# Reading a Binder Interface, One Change at a Time

## The target and its site

The target is a DUF5666 domain-containing protein from Inquilinus, and the sequence used here may be one domain of it. The binder is an antibody Fv; HC is its heavy-chain variable domain and LC its light-chain variable domain. In what follows, every structure and every effect on binding is a computational inference, not a laboratory observation.

Target sequence: MAQAPVVVAQAPATTVYVPARPMLTEKSGLIDFVLTDGSGRPEGAILRDKTLIRFSPSLAAAMDPDRSRLAPGRPLVVRGTVTGGRKSPALEAVEMGTDIYSMVTLGY

Starting binder sequence: VH: QVQLVQSGAEVKKPGESLKISCKGSGYDFTRDWIGWVRQKPGKGLEWVGIIYTVDSDTRYSPSFQGLVTFSADKSSSTAYLQWSSLQASDTAIYYCARTMAFDGFLVLYVWGQGTTVTVSS VL: QSVLTQPPSASGTPGQRVTISCSGGSSNIGDNNVNWYQQLPATAPKLLIYNNDFRPSGVSDRFSGSKSGTSASLAISGLQSVDEADYFCAASGDNGEEVLFGGGTKLTVL

Here is the predicted structure of the unmutated complex.
């Protein structure tokens, strides 16, 4: 869960509430491999549990300016929005880092 | 720096109300999970519950359901823990903590300094 | 029972390796991750280990965590007098909305 998705309650007394901003989900794990764009800039990662993490090259540069942290076997902690599509949802990162205390963001 | 600063110590009598605060700074409080933990004198840590600041969604530990109320004020970046009628057994240190949920597993990663609440006649 | 069980005390001499156990059940430790918190005397707890074995920045590599089945363990190598503290394991409960704390282990450095 990050939090398990807030399931809209099935009972009569429950009110459906839609937050003003998308709910952020947290994920961590070891990087399996890094995805790059056509110019070689990092733009995503696949974690060893096969979760897809997508991030902007700008966020990657802020998190990893010396190109040493986004690499296979390295830890990654992410806050982001779940993005759908196929059977495997991905996270679009708004904040990420190498551990829970060293996360960076370009803003929400 | 990211930090949580809690309100000062309180000395109260049984039956009185109390509201203690936990102010966040250095990060975006409006999308945060704030957990509350109690520690009675000489005892261990007890989970009180959690509030999600975006919509004030709350979950209380069964042991505290009906005994306390959480609230949050996004404009002041402050979470609150409140009693309507204190009992001597509420004497404890109360901590707030920033909480992350990794696949539903809660991690309390930034802790406030604690608020000591003493309830005695 | 979903209560996490820790020994109430542990001890060692400087330089030794000490382990602190945390026992639970399938519905807490078995299905969930374990975190460890250190509480130095008269201070707030702080996160020591999260998600079983991840060490946040600022925590000495003398600390390590592990989980096997329904049990978790915190290991402290190269024991130092500054390690005297209470140590609490924690895991989420069945629904993920609750934190279950162990009873705590008071570590004494002899």
């Amino acid at each position: 869960m990050a939090q398990a998705p807030v399931v809209v309650a099935q009972a009569p007394a429950t009110t459906v509430y839609v937050p003003a901003r998308p709910m952020l989900t947290e994920k961590s794990g070891l990087i399996d491999f890094v995805l790059t764009d056509g110019s070689g800039r990092p733009e995503g990662a696949i974690l060893r549990d096969k979760t897809l993490i997508r991030f902007s090259p700008s966020l990657a540069a802020a998190m990893d300016p010396d190109r040493s942290r986004l690499a296979p076997g390295r830890p990654l902690v992410v806050r982001g929005t779940v993005t759908g599509g196929r059977k495997s949802p991905a996270l679009e990162a708004v904040e990420m880092g190498t551990d829970i205390y060293s996360m960076v963001t370009l803003g929400y | 720096q990211v930090q949580l600063v809690q309100s000062g110590a309180e000395v109260k009598k049984p039956g009185e109300s109390l509201k203690i605060s936990c102010k966040g700074s250095g990060y975006d409080f409006t999308r945060d999970w704030i957990g509350w933990v109690r520690q009675k004198p000489g005892k261990g840590l007890e989970w009180v519950g959690i509030i999600y600041t975006v919509d004030s969604d709350t979950r209380y530990s069964p042991s505290f359901q009906g005994l306390v109320t959480f609230s949050a004020d996004k404009s002041s970046s402050t979470a609150y823990l409140q009693w309507s009628s204190l009992q001597a057994s509420d004497t404890a240190i109360y901590y707030c903590a920033r909480t992350m949920a990794f696949d539903g597993f809660l991690v309390l990663y930034v802790w406030g300094q604690g608020t000591t609440v003493t309830v005695s006649s | 029972q979903s209560v996490l069980t820790q020994p109430p005390s542990a001890s060692g001499t400087p330089g030794q390796r000490v382990t602190i156990s945390c026992s639970g059940g399938s519905s807490n430790i078995g299905d969930n991750n374990v975190n460890w918190y250190q509480q130095l005397p008269a201070t707030a707890p702080k996160l020591l280990i999260y998600n079983n074995d991840f060490r946040p920045s600022g925590v000495s590599d003398r600390f390590s965590g592990s989980k096997s089945g329904t049990s978790a363990s915190l290991a402290i190598s190269g024991l130092q007098s500054v390690d005297e503290a209470d140590y609490f394991c924690a895991a989420s409960g069945d629904n993920g909305e609750e934190v279950l704390f162990g009873g705590g282990t008071k570590l004494t450095v002899l």

Residues are numbered sequentially along each chain, not by an antibody scheme. Binder residues carry the label HC or LC; the others belong to the target.

The target's site mixes charge with greasy surface. Its strands offer Glu26, Lys27, Ser28, Gly29, Pro75, Val77, Arg79 and Glu95. Its loops add Tyr17, Arg21, Leu24, Asp49, Asp99, Ile100, Tyr101, Met103 and Tyr108.

In the starting model, HC Met100 and HC Phe102 fill the centre, both against the target's Glu26 and Ile100. HC Asp103 forms a salt bridge with Lys27, and HC Tyr109 lies on Ile100 and Tyr101. On the other chain, LC Tyr50 meets Ile100, LC Pro56 meets Tyr101, and LC Ser57 hydrogen-bonds to Asp99. This starting design is the first incumbent, the design each mutant must beat.

## The CDR-L2 edge

Q: LC Asn51 sits in CDR-L2, near the target's Ser28. What happens when the change is LC Asn51Lys, a longer side chain with a positive charge?

A: Predicted affinity is lower, and the incumbent stays. LC Asn51 has only a faint contact with Ser28, so there is little to lose. The model finds no dependable placement for the mutant, however, so there are no new contacts to read and the cause stays open.

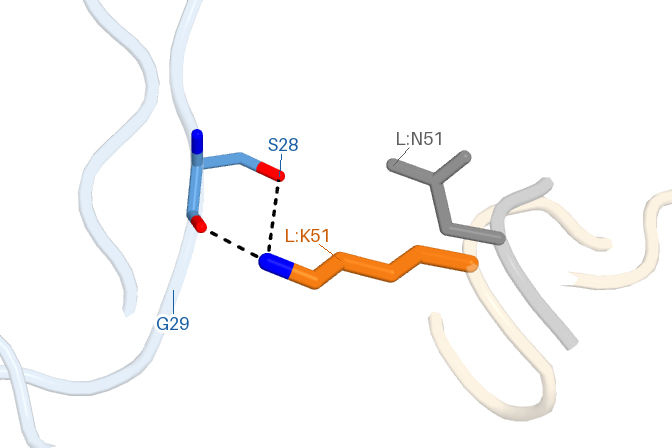
LC Asn51Lys beside the target's Ser28 and Gly29, with the old side chain in gray, the new one in orange and target residues in blue. The close-ups each come from a single predicted structure, whose polar contacts are dashed; the text goes by what most predictions agree on, which may be fewer bonds.

## The CDR-H3 centre and the loop beside it

Q: Two central CDR-H3 residues change together, HC Met100Lys/Phe102Ile. One gains a charge, and the other trades an aromatic ring for a smaller greasy side chain. Does the centre accept this?

A: The pair is predicted to be advantageous, and this mutant becomes the incumbent. HC Lys100 keeps its contacts with Glu26, Ile100 and Met103, though its charge lies near the like charge of Arg79. HC Ile102 keeps only Ile100 of the five residues HC Phe102 touched. The pose also shifts: HC Arg31 gains a salt bridge with Glu95, and HC Tyr52 a hydrogen bond to Arg79. Those new polar contacts may outweigh the lost packing, but the two changes are not separated.

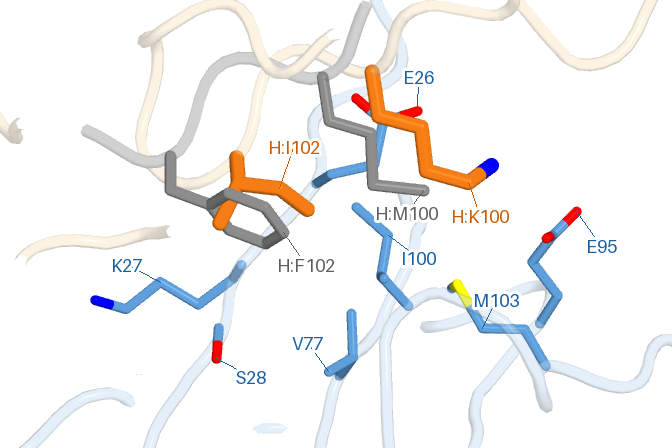
HC Met100Lys and HC Phe102Ile with the target's Glu26, Lys27, Ser28, Val77, Glu95, Ile100 and Met103.

Q: The next mutant is HC Ala101Ile/Val110Lys with LC Asn51His. It adds bulk between the two positions just changed, puts a charge at the end of CDR-H3 and places a ring in CDR-L2. How does it fare?

A: It is predicted to be severely damaging, so the incumbent stays. Before the change, the backbone of HC Ala101 hydrogen-bonds to Glu26, HC Val110 rests on Tyr101, and LC Asn51 grazes Ser28. Afterwards no placement is reliable. A charge at HC 110 may suit the greasy contact with Tyr101 poorly, but nothing here isolates any one of the three.

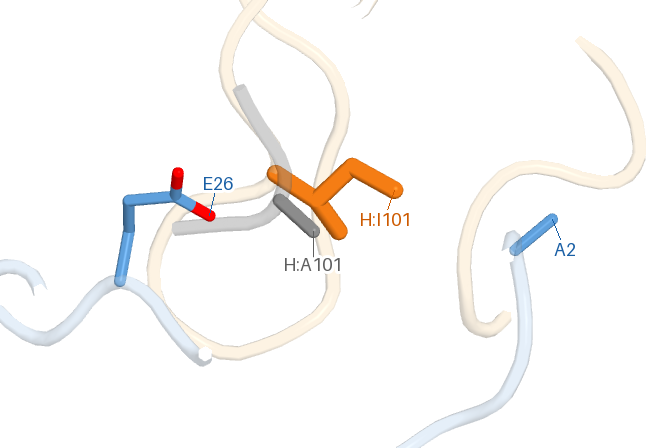
HC Ala101Ile with the target's Ala2 and Glu26.

Q: HC Thr53 lies in CDR-H2. What does HC Thr53Pro, a swap to the most conformationally restricted residue, do?

A: Predicted affinity is higher, and the mutant becomes the incumbent. Neither HC Thr53 nor HC Pro53 holds a steady contact with the target, so the contacts don't explain the gain.

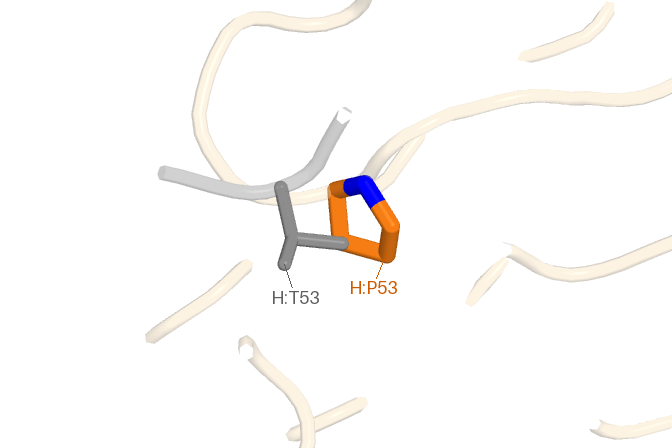
HC Thr53Pro, with no target residue close enough to be drawn.

Q: Back in CDR-H3, HC Ile102Phe restores the aromatic ring of the starting design, this time beside HC Lys100. Does the ring fit?

A: Predicted affinity is far lower, and the incumbent keeps its place. HC Ile102 rests on Ser28 and Ile100, while HC Phe102 yields no trustworthy pose. As this is a single change, the loss belongs to it. The larger ring probably no longer suits the arrangement that has formed around HC Lys100.

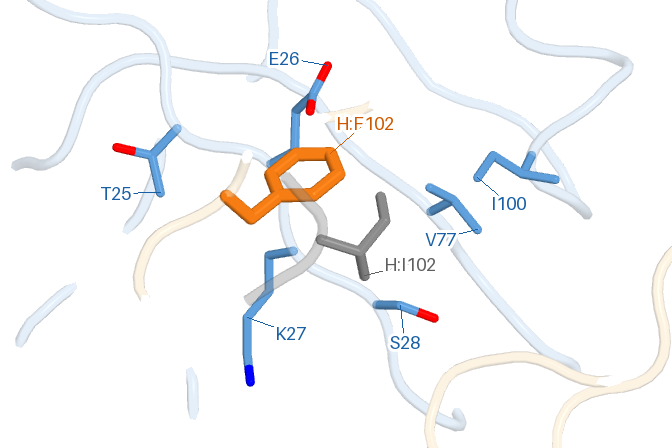
HC Ile102Phe, laid onto the earlier design's pose, with the target's Thr25, Glu26, Lys27, Ser28, Val77 and Ile100.

## Charged and greasy anchors

Q: The mutant HC Arg31Gln/LC Tyr50Arg removes a positive charge from CDR-H1 and adds one at a light-chain framework position. What is the net effect?

A: This is predicted to be badly damaging, and the incumbent stays. HC Arg31 makes a salt bridge with Glu95, while its backbone hydrogen-bonds to Arg79. LC Tyr50 lies on Ile100 and hydrogen-bonds to that residue's backbone. The mutant has no confident placement. Uncharged Gln cannot replace the salt bridge, which is a likely part of the loss, but the share of each change is unknown.

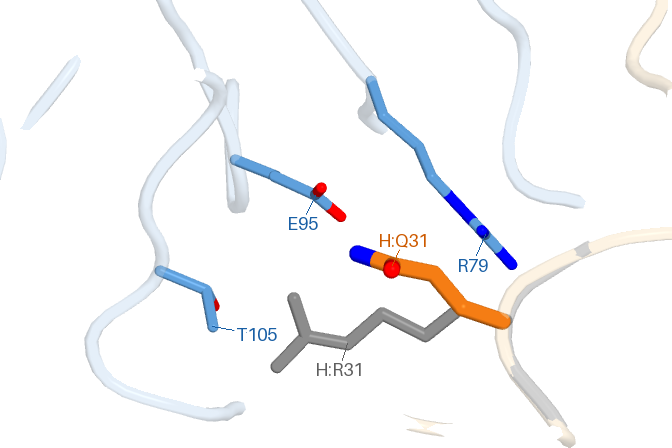
HC Arg31Gln, laid onto the earlier design's pose, with the target's Arg79, Glu95 and Thr105.

Q: HC Ile102Thr/LC Phe54Leu makes the central CDR-H3 residue smaller and more polar, and swaps a CDR-L2 ring for a branched greasy chain. Is that tolerated?

A: No; predicted affinity falls a long way, and the incumbent remains. HC Ile102 had Ser28 and Ile100 as partners, and LC Phe54 had Gly29, Leu30 and Pro75. No pose for the mutant can be relied on. Thr is a poorer greasy partner for Ile100, which may contribute, though the changes came together.

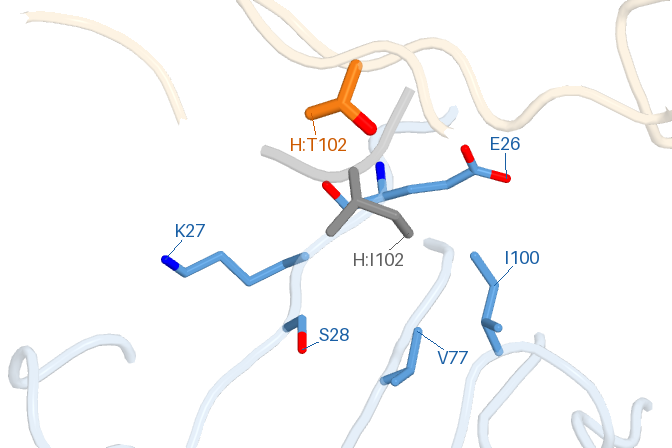
HC Ile102Thr, laid onto the earlier design's pose, with the target's Glu26, Lys27, Ser28, Val77 and Ile100.

Q: What if HC 102 becomes long and charged, and a ring replaces proline in CDR-L2? The mutant is HC Ile102Arg/LC Pro56Tyr.

A: Again the computed effect is strongly unfavorable, and the incumbent is unchanged. HC Ile102 covers Ser28 and Ile100, LC Pro56 covers Tyr101, and neither replacement settles into a credible pose. Putting a charge where a greasy side chain meets Ile100 is a plausible problem, but LC Pro56Tyr may share the blame.

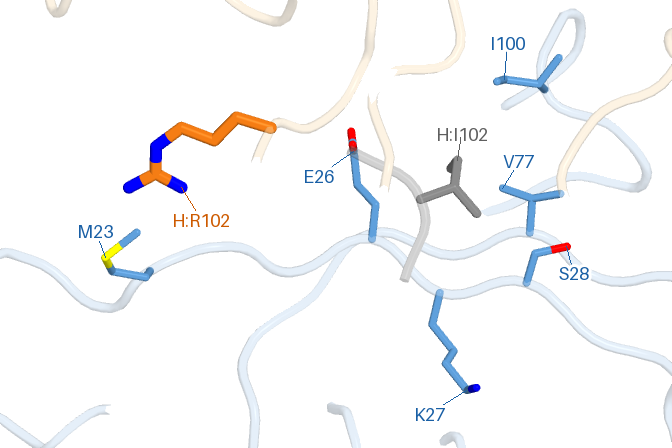
HC Ile102Arg, laid onto the earlier design's pose, with the target's Met23, Glu26, Lys27, Ser28, Val77 and Ile100.

Q: HC Lys100Glu/LC Asn51Ser reverses the charge at the CDR-H3 centre and shortens the CDR-L2 side chain near Ser28. Which way does the prediction go?

A: Sharply down, so the incumbent stays. HC Lys100 forms a salt bridge with Glu26 and also touches Ile100 and Met103; LC Asn51 barely reaches Ser28. The mutant's pose is unreliable. Glu at HC 100 would set like charge against Glu26, a reasonable suspect, although the second change is not ruled out.

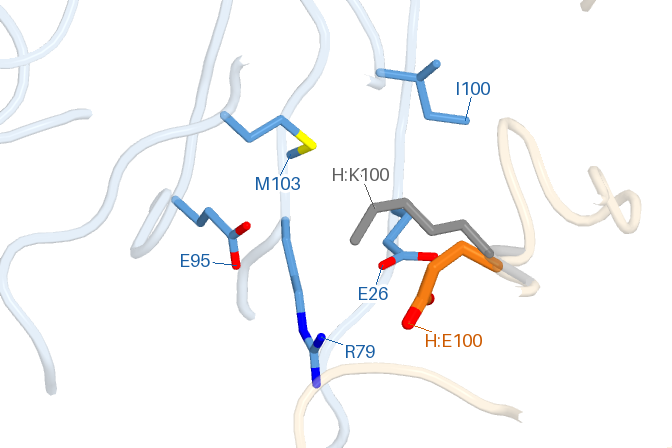
HC Lys100Glu, laid onto the earlier design's pose, with the target's Glu26, Arg79, Glu95, Ile100 and Met103.

## The aromatic end of CDR-H3 and its CDR-H2 neighbor

Q: HC Tyr109 stands near the end of CDR-H3. Can the larger ring of HC Tyr109Trp take its place?

A: Predicted affinity is lower, and the incumbent stays. HC Tyr109 lies on Ile100 and Tyr101, and its backbone hydrogen-bonds to Tyr101. HC Trp109 has no lasting contact with the target, and the whole binder adopts a different pose. The extra size of Trp is the likely obstacle.

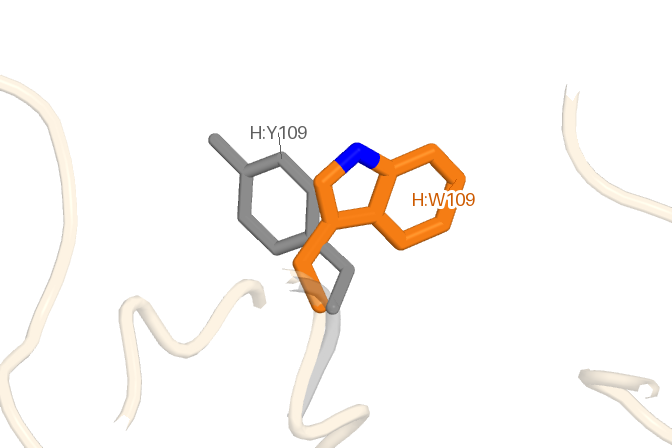
HC Tyr109Trp, with the old binder laid onto the new pose and no target residue close enough to be drawn.

Q: In CDR-H2, HC Tyr52Phe removes a single hydroxyl group. Does the interface notice?

A: Hardly: the change is predicted to be tolerated, with affinity about the same, and the incumbent is kept. HC Tyr52 hydrogen-bonds to Arg79, whereas HC Phe52 only brushes it. That hydrogen bond therefore seems to contribute little.

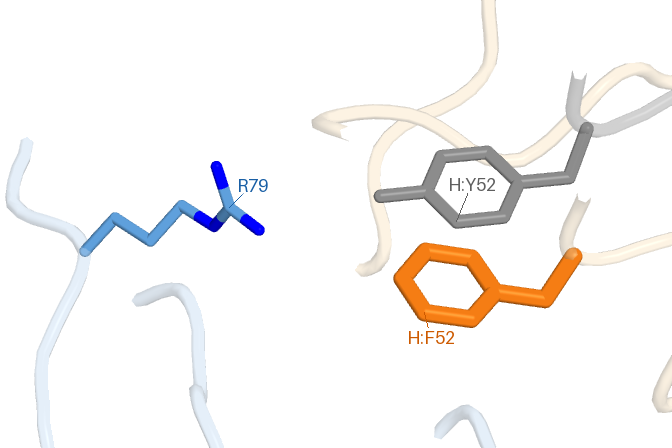
HC Tyr52Phe with the target's Arg79.

Q: Now three changes arrive together, HC Tyr52Gln/Tyr109Phe with LC Phe54Met. Two rings give way to flexible side chains, and a third loses its hydroxyl. What follows?

A: Predicted affinity is higher, and this mutant becomes the incumbent. HC Gln52 loses the contact with Arg79, HC Phe109 still covers Ile100 and Tyr101, and LC Met54 still covers Gly29, Leu30 and Pro75. As the pose shifts, HC Asp32 gains a salt bridge with Arg79 and LC Asn51 a hydrogen bond to Ser28. In return, HC Ile102 leaves Ser28, and LC Tyr50 loses its hydrogen bond to the backbone of Ile100. The new salt bridge may help, but the credit cannot be divided among the three changes.

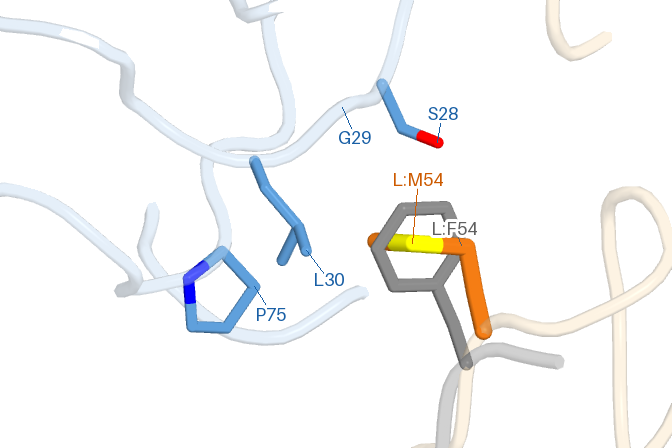
LC Phe54Met with the target's Ser28, Gly29, Leu30 and Pro75.

## CDR-H1 and its partners

Q: HC Trp33Ile/LC Asn51Lys replaces a large CDR-H1 ring and brings Lys back to CDR-L2, now in a different incumbent. Does the pair help?

A: It is predicted to be advantageous and becomes the incumbent. HC 33 has no steady target contact before or after. The side chain of LC Lys51 hydrogen-bonds to the backbone of Ser28, where LC Asn51 had bonded to Ser28. HC Arg31 now also rests on Tyr108, while LC Met54 leaves Leu30. LC Lys51 alone did worse in the starting design, so its value may depend on its surroundings, and HC Trp33Ile may matter too.

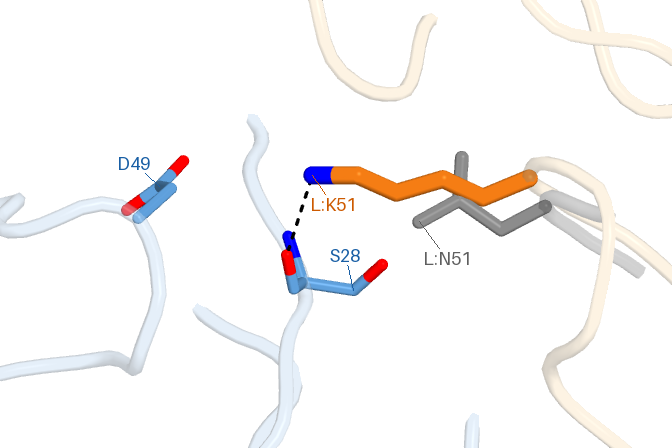
LC Asn51Lys with the target's Ser28 and Asp49.

Q: HC Arg31Ile swaps a charged CDR-H1 side chain for a greasy one. Is the charge needed?

A: The prediction suggests so: affinity is lower, and the incumbent stays. HC Arg31 has a salt bridge with Glu95, a hydrogen bond to Tyr108 and packing on Tyr108. HC Ile31 keeps only the backbone hydrogen bond to Arg79. Losing the charge that pairs with Glu95 is the simplest explanation.

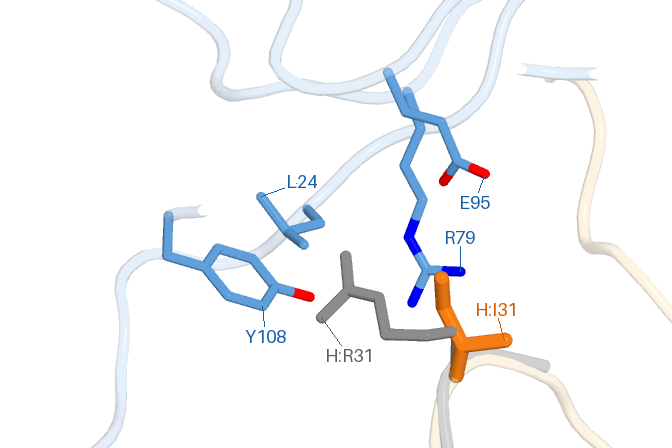
HC Arg31Ile with the target's Leu24, Arg79, Glu95 and Tyr108.

## The CDR-H3 tip and surrounding loops

Q: HC Phe105Tyr/LC Lys51Arg looks conservative, adding a hydroxyl in CDR-H3 and keeping the positive charge in CDR-L2. Is it equivalent?

A: Far from it; predicted affinity drops heavily, and the incumbent stays. HC 105 has no steady target contact in either version. LC Arg51 still hydrogen-bonds to Ser28, though no longer to its backbone, and HC Lys100 loses Met103. These modest differences don't account for the size of the fall, and neither change is isolated.

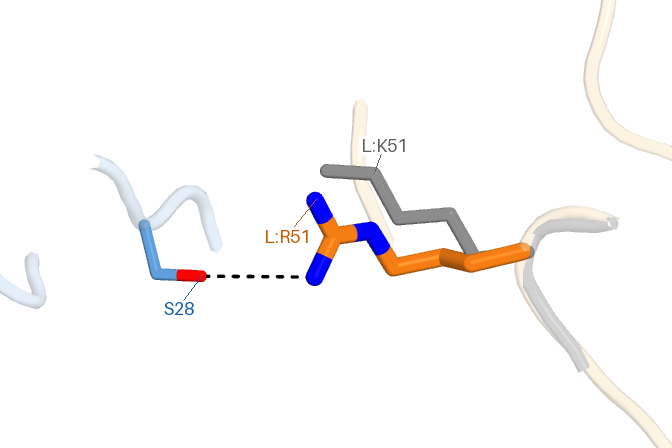
LC Lys51Arg, with the old binder laid onto the new pose, and the target's Ser28.

Q: HC Asp32Tyr/Gly104Gln trades a CDR-H1 charge for a ring and gives a CDR-H3 glycine a side chain. What does the model make of it?

A: It is predicted to be very damaging, and the incumbent stays. HC Asp32 has a salt bridge with Arg79, despite the nearby like charge of Glu26; HC Tyr32 has no steady contact. HC Gln104 gains packing on Thr25 and Val82 plus a backbone hydrogen bond to Thr25, but in a different pose. The lost salt bridge is a likely cost, with the contribution of HC Gln104 unresolved.

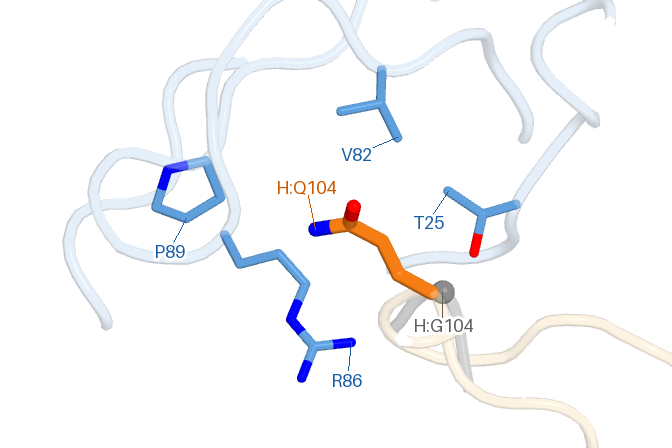
HC Gly104Gln, with the old binder laid onto the new pose, and the target's Thr25, Val82, Arg86 and Pro89.

Q: HC Gln52Met/Gly104Leu/Phe105Thr puts greasy side chains at two positions and removes a ring at the third. Does it suit the site?

A: Predicted affinity is far lower, and the incumbent stays. Beforehand, HC Gln52 and HC Phe105 have no steady target contact, and HC Gly104 only skims Glu26. The mutant has no dependable pose. Added bulk at HC 104 could be disruptive, but the contacts cannot say which change matters most.

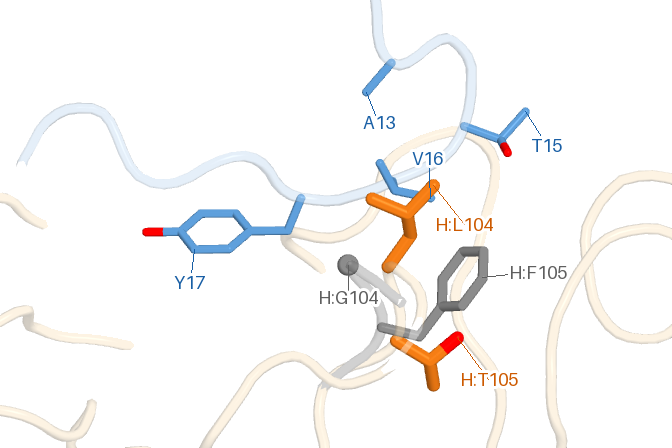
HC Gly104Leu and HC Phe105Thr, laid onto the earlier design's pose, with the target's Ala13, Thr15, Val16 and Tyr17.

## What this target wants from a binder

The best design overall is the HC Trp33Ile/LC Asn51Lys mutant, which also carries HC Tyr52Gln, Thr53Pro, Met100Lys, Phe102Ile and Tyr109Phe and LC Phe54Met. Its predicted affinity is far higher than that of the starting design, and its modelled interface is confident.

Final binder sequence: VH: QVQLVQSGAEVKKPGESLKISCKGSGYDFTRDIIGWVRQKPGKGLEWVGIIQPVDSDTRYSPSFQGLVTFSADKSSSTAYLQWSSLQASDTAIYYCARTKAIDGFLVLFVWGQGTTVTVSS VL: QSVLTQPPSASGTPGQRVTISCSGGSSNIGDNNVNWYQQLPATAPKLLIYKNDMRPSGVSDRFSGSKSGTSASLAISGLQSVDEADYFCAASGDNGEEVLFGGGTKLTVL

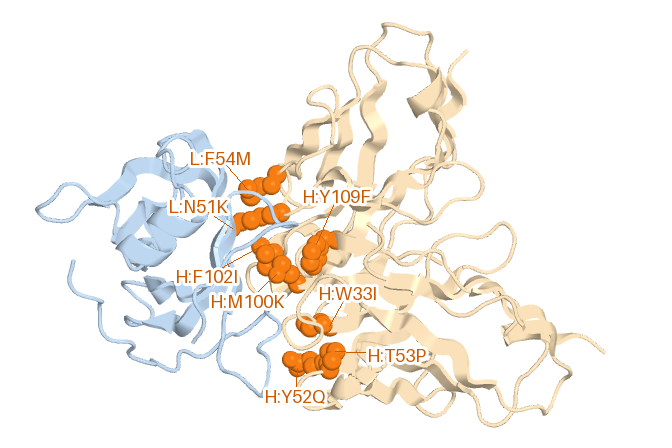
The whole final complex, with the target in pale blue, the binder in pale orange and the side chains that differ from the start as orange spheres.

The predictions favor matched charges around the target's Glu26, Arg79 and Glu95. HC 31 should be Arg, which pairs with Glu95: Ile alone lowers predicted affinity, and Gln fails in a joint change. Asp at HC 32 pairs with Arg79, and Lys at HC 100 pairs with Glu26. Replacing either goes badly, though only alongside other changes. HC Asp103, paired with Lys27, is never varied, so its importance is untested.

The greasy patch around Ile100 and Tyr101 favors fitted side chains over simply larger ones. At HC 102, Ile is the choice once Lys100 is present; Phe fails there on its own, while Thr and Arg fail in company. At HC 109, Tyr and Phe both work, but Trp does not. LC Tyr50 and LC Pro56 also cover this patch, and their replacements fail only in joint changes.

In CDR-L2, Met at LC 54 is accepted against Gly29 and Pro75. Lys at LC 51 can reach the backbone of Ser28, but its benefit appears to depend on the rest of the design.

Some lessons lie beyond direct contact. Pro at HC 53 helps for reasons the contacts don't show, and the hydrogen bond from HC Tyr52 to Arg79 seems dispensable. The predictions advise caution with side chains at HC Gly104 and with replacing HC Phe105, although neither was tested alone. Above all, they argue against reversing the charge at HC 100, removing it at HC 31, or forcing bulk into HC 102 and HC 109.